# Tuning a minibinder against a 2'-5' RNA ligase family protein

The binder covers a largely hydrophobic stretch of β-strands on its target, a 2'-5' RNA ligase family protein from Mycobacteriales, along with neighboring loops and one side of a helix.

Target sequence: MVQSVELLLDEHAEAEVRRQWAVLAAAGIASPRGPGHRPHVTVAVAREIWPRIDRALTGLDFRPLPIRLGGLLVFGARRPILVRSVVVTADLLDLQRRVHAMVEPCPGVPATMRPGAWTPHVTLARRVPPERLGPAITAVAADHDFPAVVVGIRRWDGEARQERVVVGGR

Starting binder, 66 residues: SYTLLIKSPDDVYVFFSKDWKPAAIYEDDEDITASASIKDKGKYYEIKLTEISKKLIKIYTHKVKK

At the start, binder Thr3 pairs its backbone with target Val88, while binder Tyr13 and Phe15 pair with target Val74 and Leu72. All mutations are in the binder, and every residue mentioned with a number above 66 is the target's. Each trial is compared with the parent sequence, the best design up to that point. All structures and effects come from computation, and none was measured experimentally.

## Trial 1

What does Asp19Asn do to the starting design?

Prediction: The modelled interaction is essentially unchanged. Neither side chain at this loop position makes lasting contact with the target, so the charge seems to matter little. The mutation is not kept.

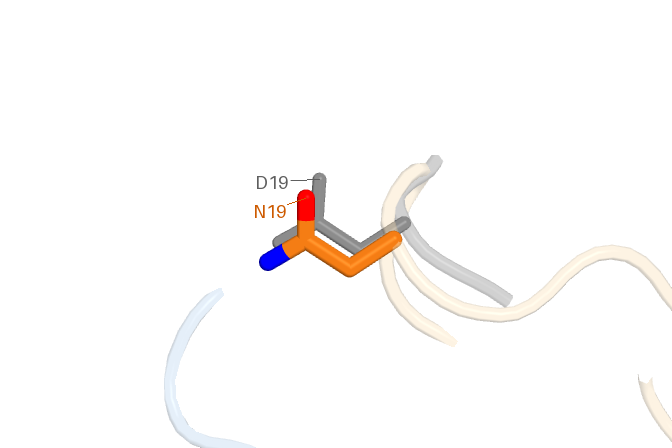
Asp19Asn, with no target residue near enough to draw; close-ups show old side chains in gray, new ones in orange and target residues in blue. Here and below, any dashes link polar atoms that lie close in one sampled model; the text counts only contacts that most of the models share.

## Trial 2

How does Lys7Arg/Val14Ala/Tyr44Ser fare?

Prediction: It is strongly disfavored by the calculation. In the parent sequence, Lys7 touches target Ala117, Val14 meets Leu73, and Tyr44 lies against Gly134 and Ile137. The variant cannot be placed reliably. Shrinking Val14 and Tyr44 plausibly removes hydrophobic packing, but no mutation can be singled out.

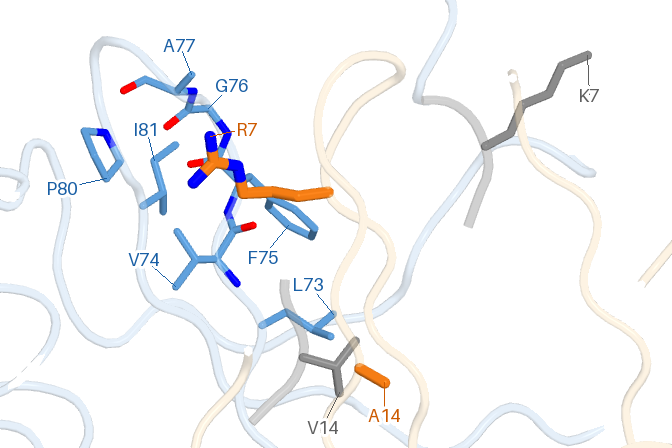
Lys7Arg and Val14Ala, overlaid on the earlier pose near target Leu73, Val74 and Phe75.

## Trial 3

What follows from Leu5Gln/Pro9Tyr?

Prediction: The modelled interaction gets much stronger, and this becomes the parent sequence. Gln5 keeps leucine's contacts with target Gly116 and Trp118 and its backbone hydrogen bond to Thr119, while its amide adds a hydrogen bond to the Trp118 backbone. Position 9 has no persistent contact before or after. The new bond is a likely explanation, though the mutations are not tested separately.

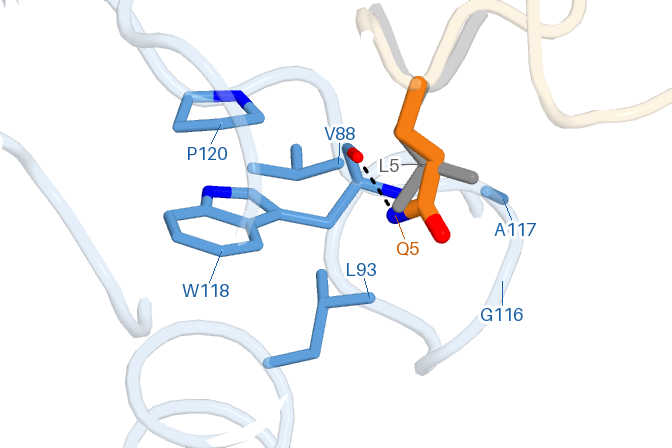
Leu5Gln among target Gly116, Ala117 and Trp118.

## Trial 4

Does Ile6Leu, an exchange of isomers, make a difference?

Prediction: The calculation favors it, and it is carried forward. Isoleucine only grazes target Leu73 and Thr119, whereas leucine settles against Leu73. Branching farther from the backbone may suit this hydrophobic spot. Binder Ser17 also gains a backbone hydrogen bond to target His144.

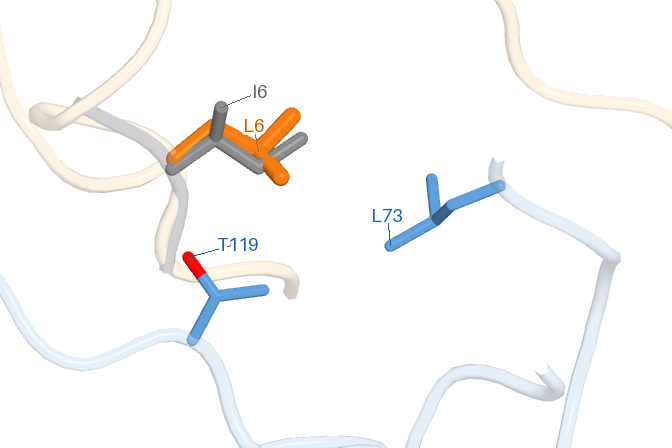
Ile6Leu beside target Leu73 and Thr119.

## Trial 5

What happens with Phe15His?

Prediction: The modelled interaction gets far weaker. Phe15 pairs its backbone with target Leu72 and rests against Leu72, Val74 and Ile137. The variant has no dependable pose, but a smaller, polar ring is presumably a poor match for this nonpolar patch.

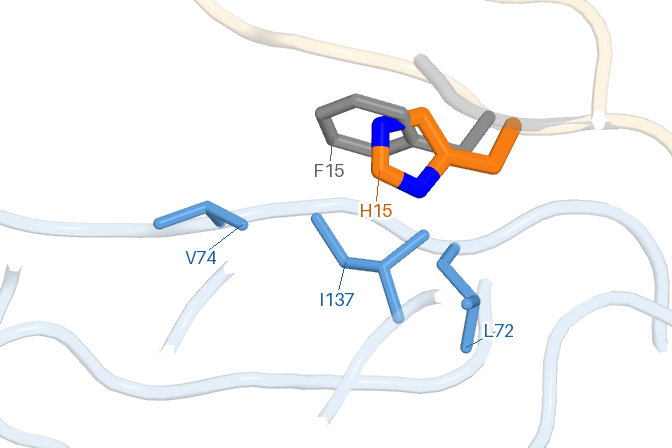
Phe15His, overlaid on the earlier pose with target Leu72, Val74 and Ile137.

## Trial 6

How does the calculation respond to Tyr44Leu?

Prediction: It strongly disfavors the mutation. Tyr44 spans target Ile137, Thr138 and Ala141, while leucine reaches only Ile137, suggesting that the ring's breadth matters. Binder Ser17 also loses its hold on His144, and new contacts from Lys7 to Thr112 and Thr119 do not compensate.

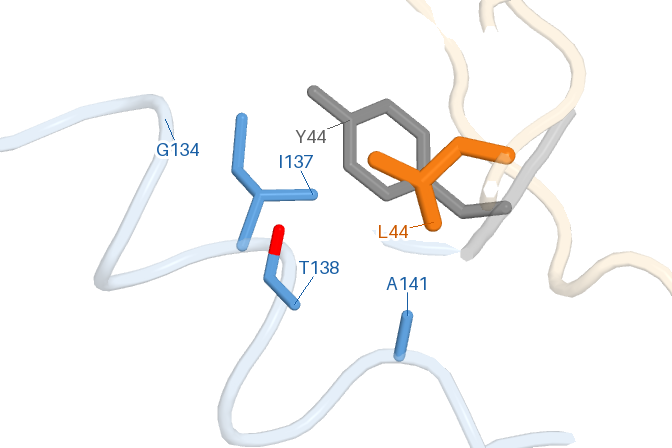
Tyr44Leu facing target Gly134, Ile137, Thr138 and Ala141.

## Trial 7

What is the effect of Val12Met/Leu56Trp?

Prediction: A much weaker modelled interaction results. The larger side chains do find contacts, Met12 with target Phe75 and Trp56 with Val88 and Leu93, and Tyr13 regains backbone pairing with Val74. However, binder Tyr2 and Phe16 both let go of His144. The added bulk may shift the binder away from that residue.

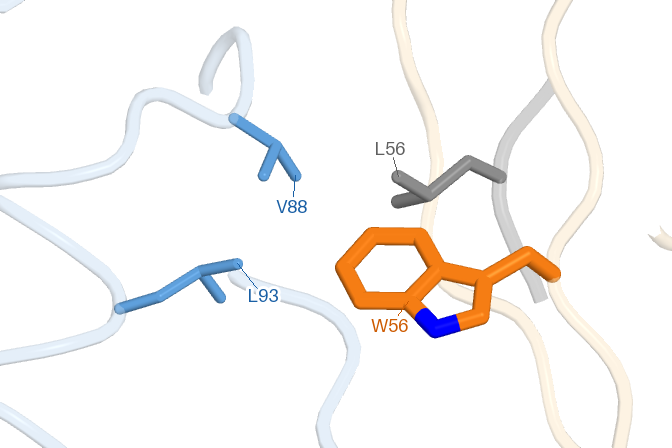
Leu56Trp next to target Val88 and Leu93.

## Trial 8

What comes of removing a hydroxyl with Tyr9Phe?

Prediction: The calculation shows no real preference, so Tyr9 stays. Tyrosine only brushes target Thr119, and phenylalanine makes no stable contact. The hydroxyl appears to contribute little in this parent sequence.

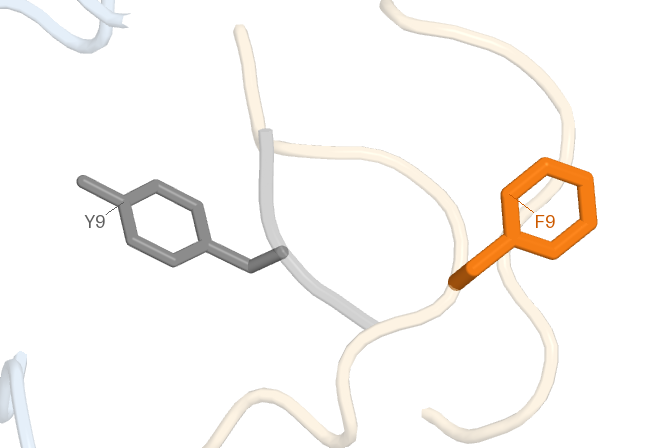
Tyr9Phe, with the old binder overlaid on the new pose and no target residue near enough to draw.

## Trial 9

How does Leu56Asn compare with the parent sequence?

Prediction: It is heavily disfavored by the calculation. Leucine's faint contact with target Val88 disappears, as does the Ser17 backbone bond to His144, although Tyr13 pairs with Val74. These changes hardly explain so large an effect; Leu56 may help support the binder's own shape.

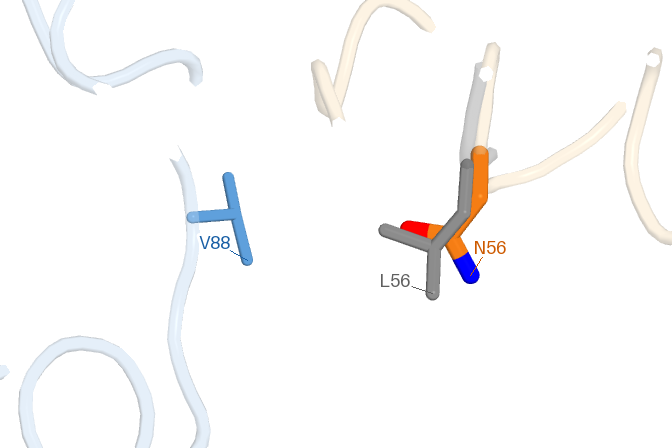
Leu56Asn near target Val88.

## Trial 10

What does Lys7Pro do?

Prediction: The modelled interaction gets stronger, and Pro7 joins the parent sequence. Lys7 has no lasting contact at this stage, whereas proline nestles against target Phe75 and Thr119. Binder Tyr9 also gains a hydrogen bond to the Gly76 backbone. The compact ring probably supplies nonpolar surface while stiffening the loop.

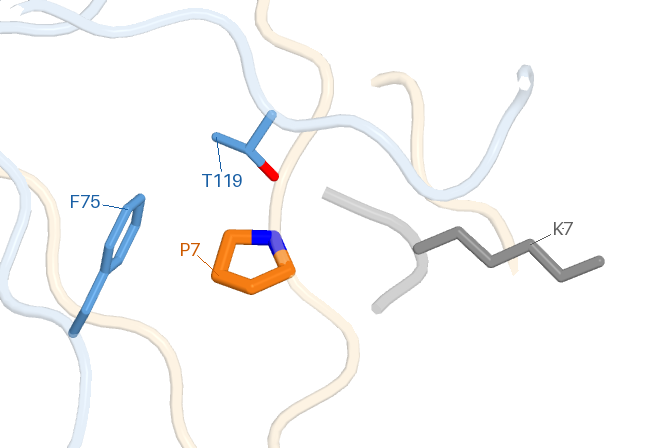
Lys7Pro with target Phe75 and Thr119, the old binder overlaid on the new pose.

## Trial 11

What is the result of Leu4Thr?

Prediction: The calculation disfavors it by a wide margin. Leu4, in the binder's first strand, lies against target Val87, and with threonine no trustworthy pose emerges. A shorter, more polar side chain likely cannot cover this hydrophobic surface.

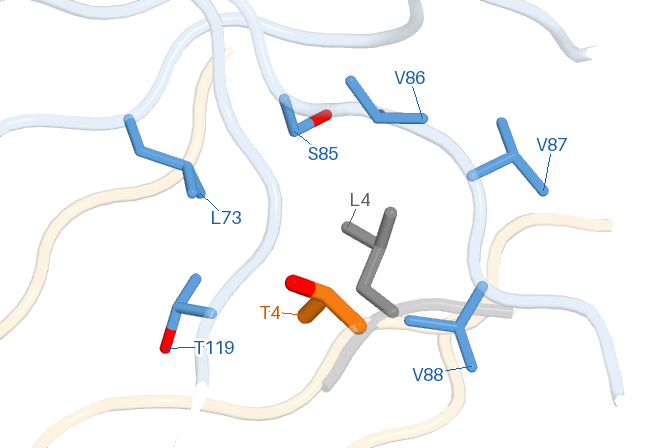
Leu4Thr near target Leu73, Ser85, Val87 and Val88.

## Trial 12

Does Lys41Met/Ile52Leu alter the interaction?

Prediction: Its modelled strength stays about level, and neither mutation is retained. Both sit in loops that make no sustained contact with the target before or after.

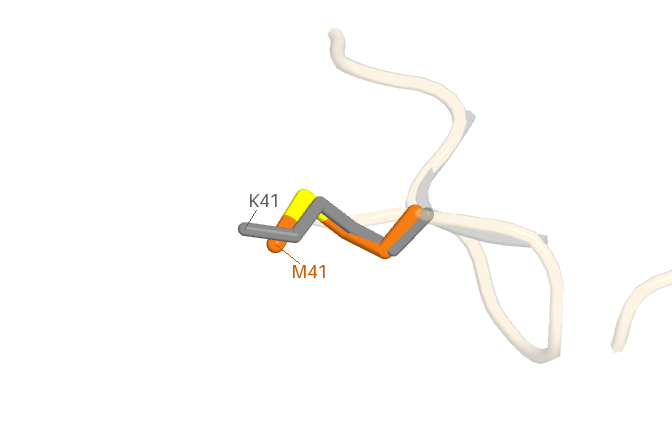
Lys41Met, with no target residue close enough to show.

## Trial 13

How does Ser1Gln/Phe15Val/Trp20Thr fare?

Prediction: The modelled interaction gets weaker. Gln1 keeps the backbone bond to target Arg68, and Val15 still meets Leu72 and Ile137, but Thr20 scarcely reaches His144, where tryptophan rested. Binder Tyr2 and Phe16 also leave His144, and Tyr9 loses its bond to Gly76, though Tyr13 engages Val74. Thinner coverage of His144 may contribute, but the individual effects are unresolved.

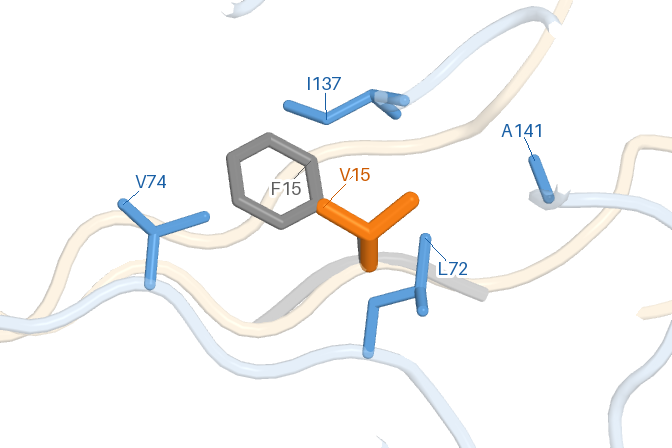
Phe15Val among target Leu72, Val74, Ile137 and Ala141.

## Trial 14

What happens with Leu4Phe/Ser17Asn/Lys55His?

Prediction: This combination is strongly disfavored by the calculation. Phe4 touches target Ser85 instead of Val87. Asn17 trades serine's hydrogen bonds with His144 for bonds to the Ala142 and Asp143 backbone, and His55 loses lysine's contact with Ala117. Other contacts rearrange too, so any of these mutations could be responsible.

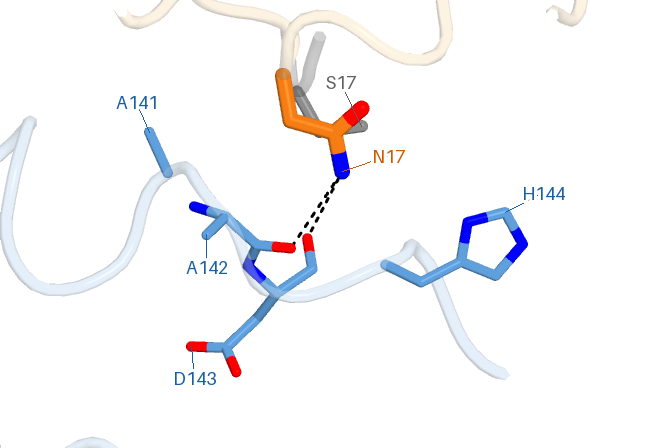
Ser17Asn beside target Ala141, Ala142, Asp143 and His144.

## Trial 15

What follows from Pro7Ser?

Prediction: The modelled interaction weakens. Serine forms a hydrogen bond to the backbone of target Ala117 but gives up proline's contacts with Phe75 and Thr119. Binder Leu6 loses Leu73, and Tyr9 loses Phe75 and Gly76, supporting the idea that proline positions the surrounding loop.

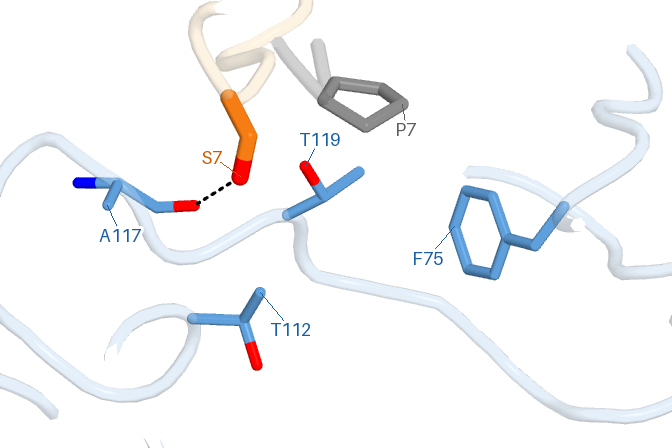
Pro7Ser with target Phe75, Thr112, Ala117 and Thr119.

## Trial 16

What is the effect of Tyr9Leu/Phe15Ile/Lys43Glu?

Prediction: The modelled interaction becomes much weaker. Leu9 still touches target Phe75 but cannot make tyrosine's hydrogen bond to Gly76. Ile15 retains Leu72 and Ile137, and Glu43 retains Thr138. The contacts do not fully explain the size of the loss, which could also involve the missing aromatic rings or the reversed charge.

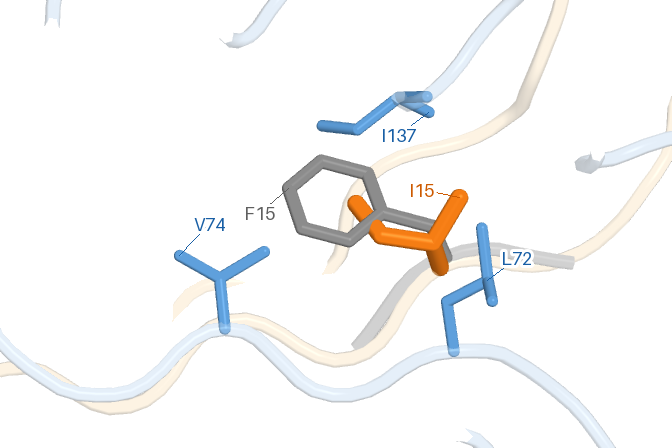
Phe15Ile facing target Leu72, Val74 and Ile137.

## Trial 17

How does Lys18Pro/Trp20Glu/Glu51Asn compare with the parent sequence?

Prediction: It is favored by the calculation, and all three mutations are kept. Pro18 reaches target Ala142, where lysine had no stable contact, and Ser17 gains backbone pairing with Ala141. Glu20 still lies against His144, despite the nearby negative charge of Asp145, while position 51 stays off the interface. A better-seated loop is a plausible cause, but no mutation is isolated.

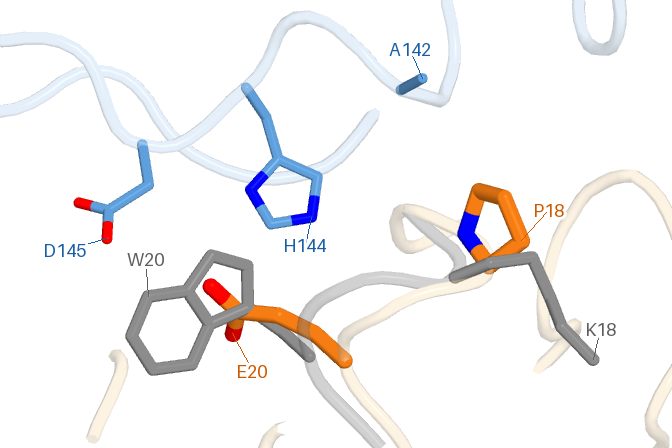
Trp20Glu and Lys18Pro near target Ala142, His144 and Asp145.

## Trial 18

What does Leu6Lys do?

Prediction: The calculation sharply disfavors it. Lys6 makes a backbone hydrogen bond to target Thr119 but abandons Leu73, whose nonpolar side chain is probably a poor partner for a charged residue. Farther away, binder Phe16 loses His144, and Ser17 loses Ala141 and Ala142.

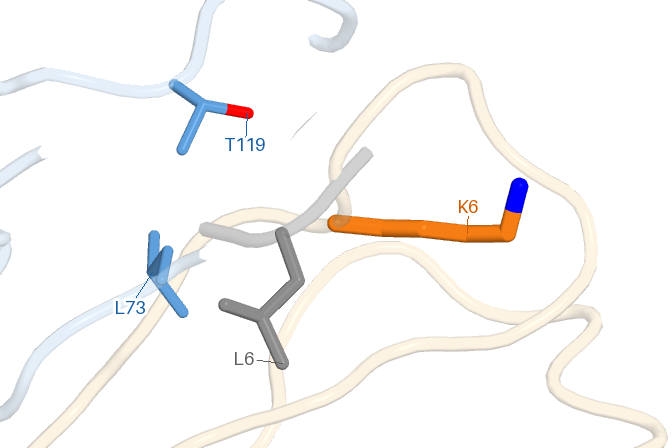
Leu6Lys beside target Leu73 and Thr119.

## Trial 19

What is the result of Leu4Met/Leu6Trp/Tyr44Arg?

Prediction: The modelled interaction gets far weaker. In the parent sequence, Leu4 contacts target Ser85 and Val87, Leu6 contacts Leu73, and Tyr44 contacts Ile137 and Thr138. The variant's placement is too uncertain to assign new contacts. Altering shape, bulk and charge together likely disrupts the fit.

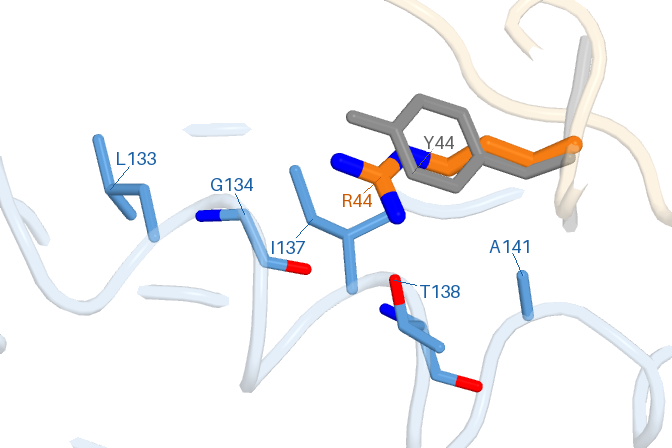
Tyr44Arg, overlaid on the earlier pose near target Gly134, Ile137 and Thr138.

## What this target wants from a binder

The best design comes from trial 17 and carries Leu5Gln/Ile6Leu/Lys7Pro/Pro9Tyr/Lys18Pro/Trp20Glu/Glu51Asn. The calculation greatly favors it over the start and predicts its interface with confidence.

Final sequence: SYTLQLPSYDDVYVFFSPDEKPAAIYEDDEDITASASIKDKGKYYEIKLTNISKKLIKIYTHKVKK

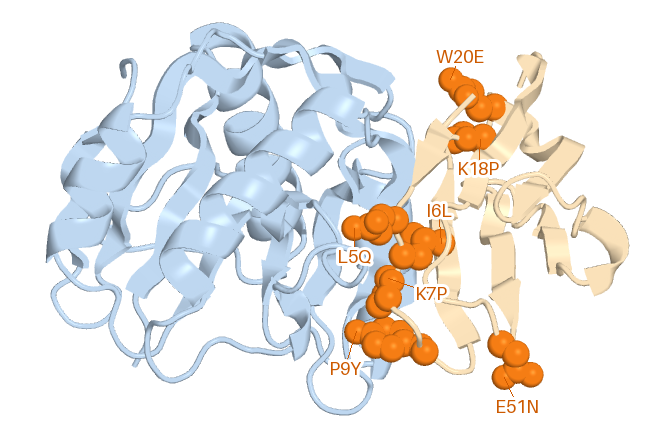
The final complex, with the target in pale blue, the binder in pale orange and side chains that differ from the start as orange spheres.

The predictions favor backbone pairing surrounded by well-fitted hydrophobic side chains. Binder Thr3 and Phe15 pair with target Val88 and Leu72. Leucine is preferred at position 4, against Ser85 and Val87, and at position 6, against Leu73. Large aromatic rings suit the helix, with Phe15 bridging Leu72 and Ile137 and Tyr44 covering Ile137 and Thr138.

In the binder's loops, the predictions favor proline at 7, against Phe75 and Thr119. Gln5, bonded to the Trp118 backbone, and Pro18, against Ala142, belong to favored combinations, though neither is tested alone. Binder Tyr2, Phe16, Ser17 and Glu20 surround target His144, and several disfavored variants lose contacts there.

The calculations argue against polar or charged replacements at binder positions 4, 6 and 15, a smaller side chain at 44, serine at 7, and asparagine in place of Leu56. The changes tried at 19, 41 and 52 offer little. A new contact is no guarantee of a stronger predicted interaction, especially when established contacts are lost elsewhere.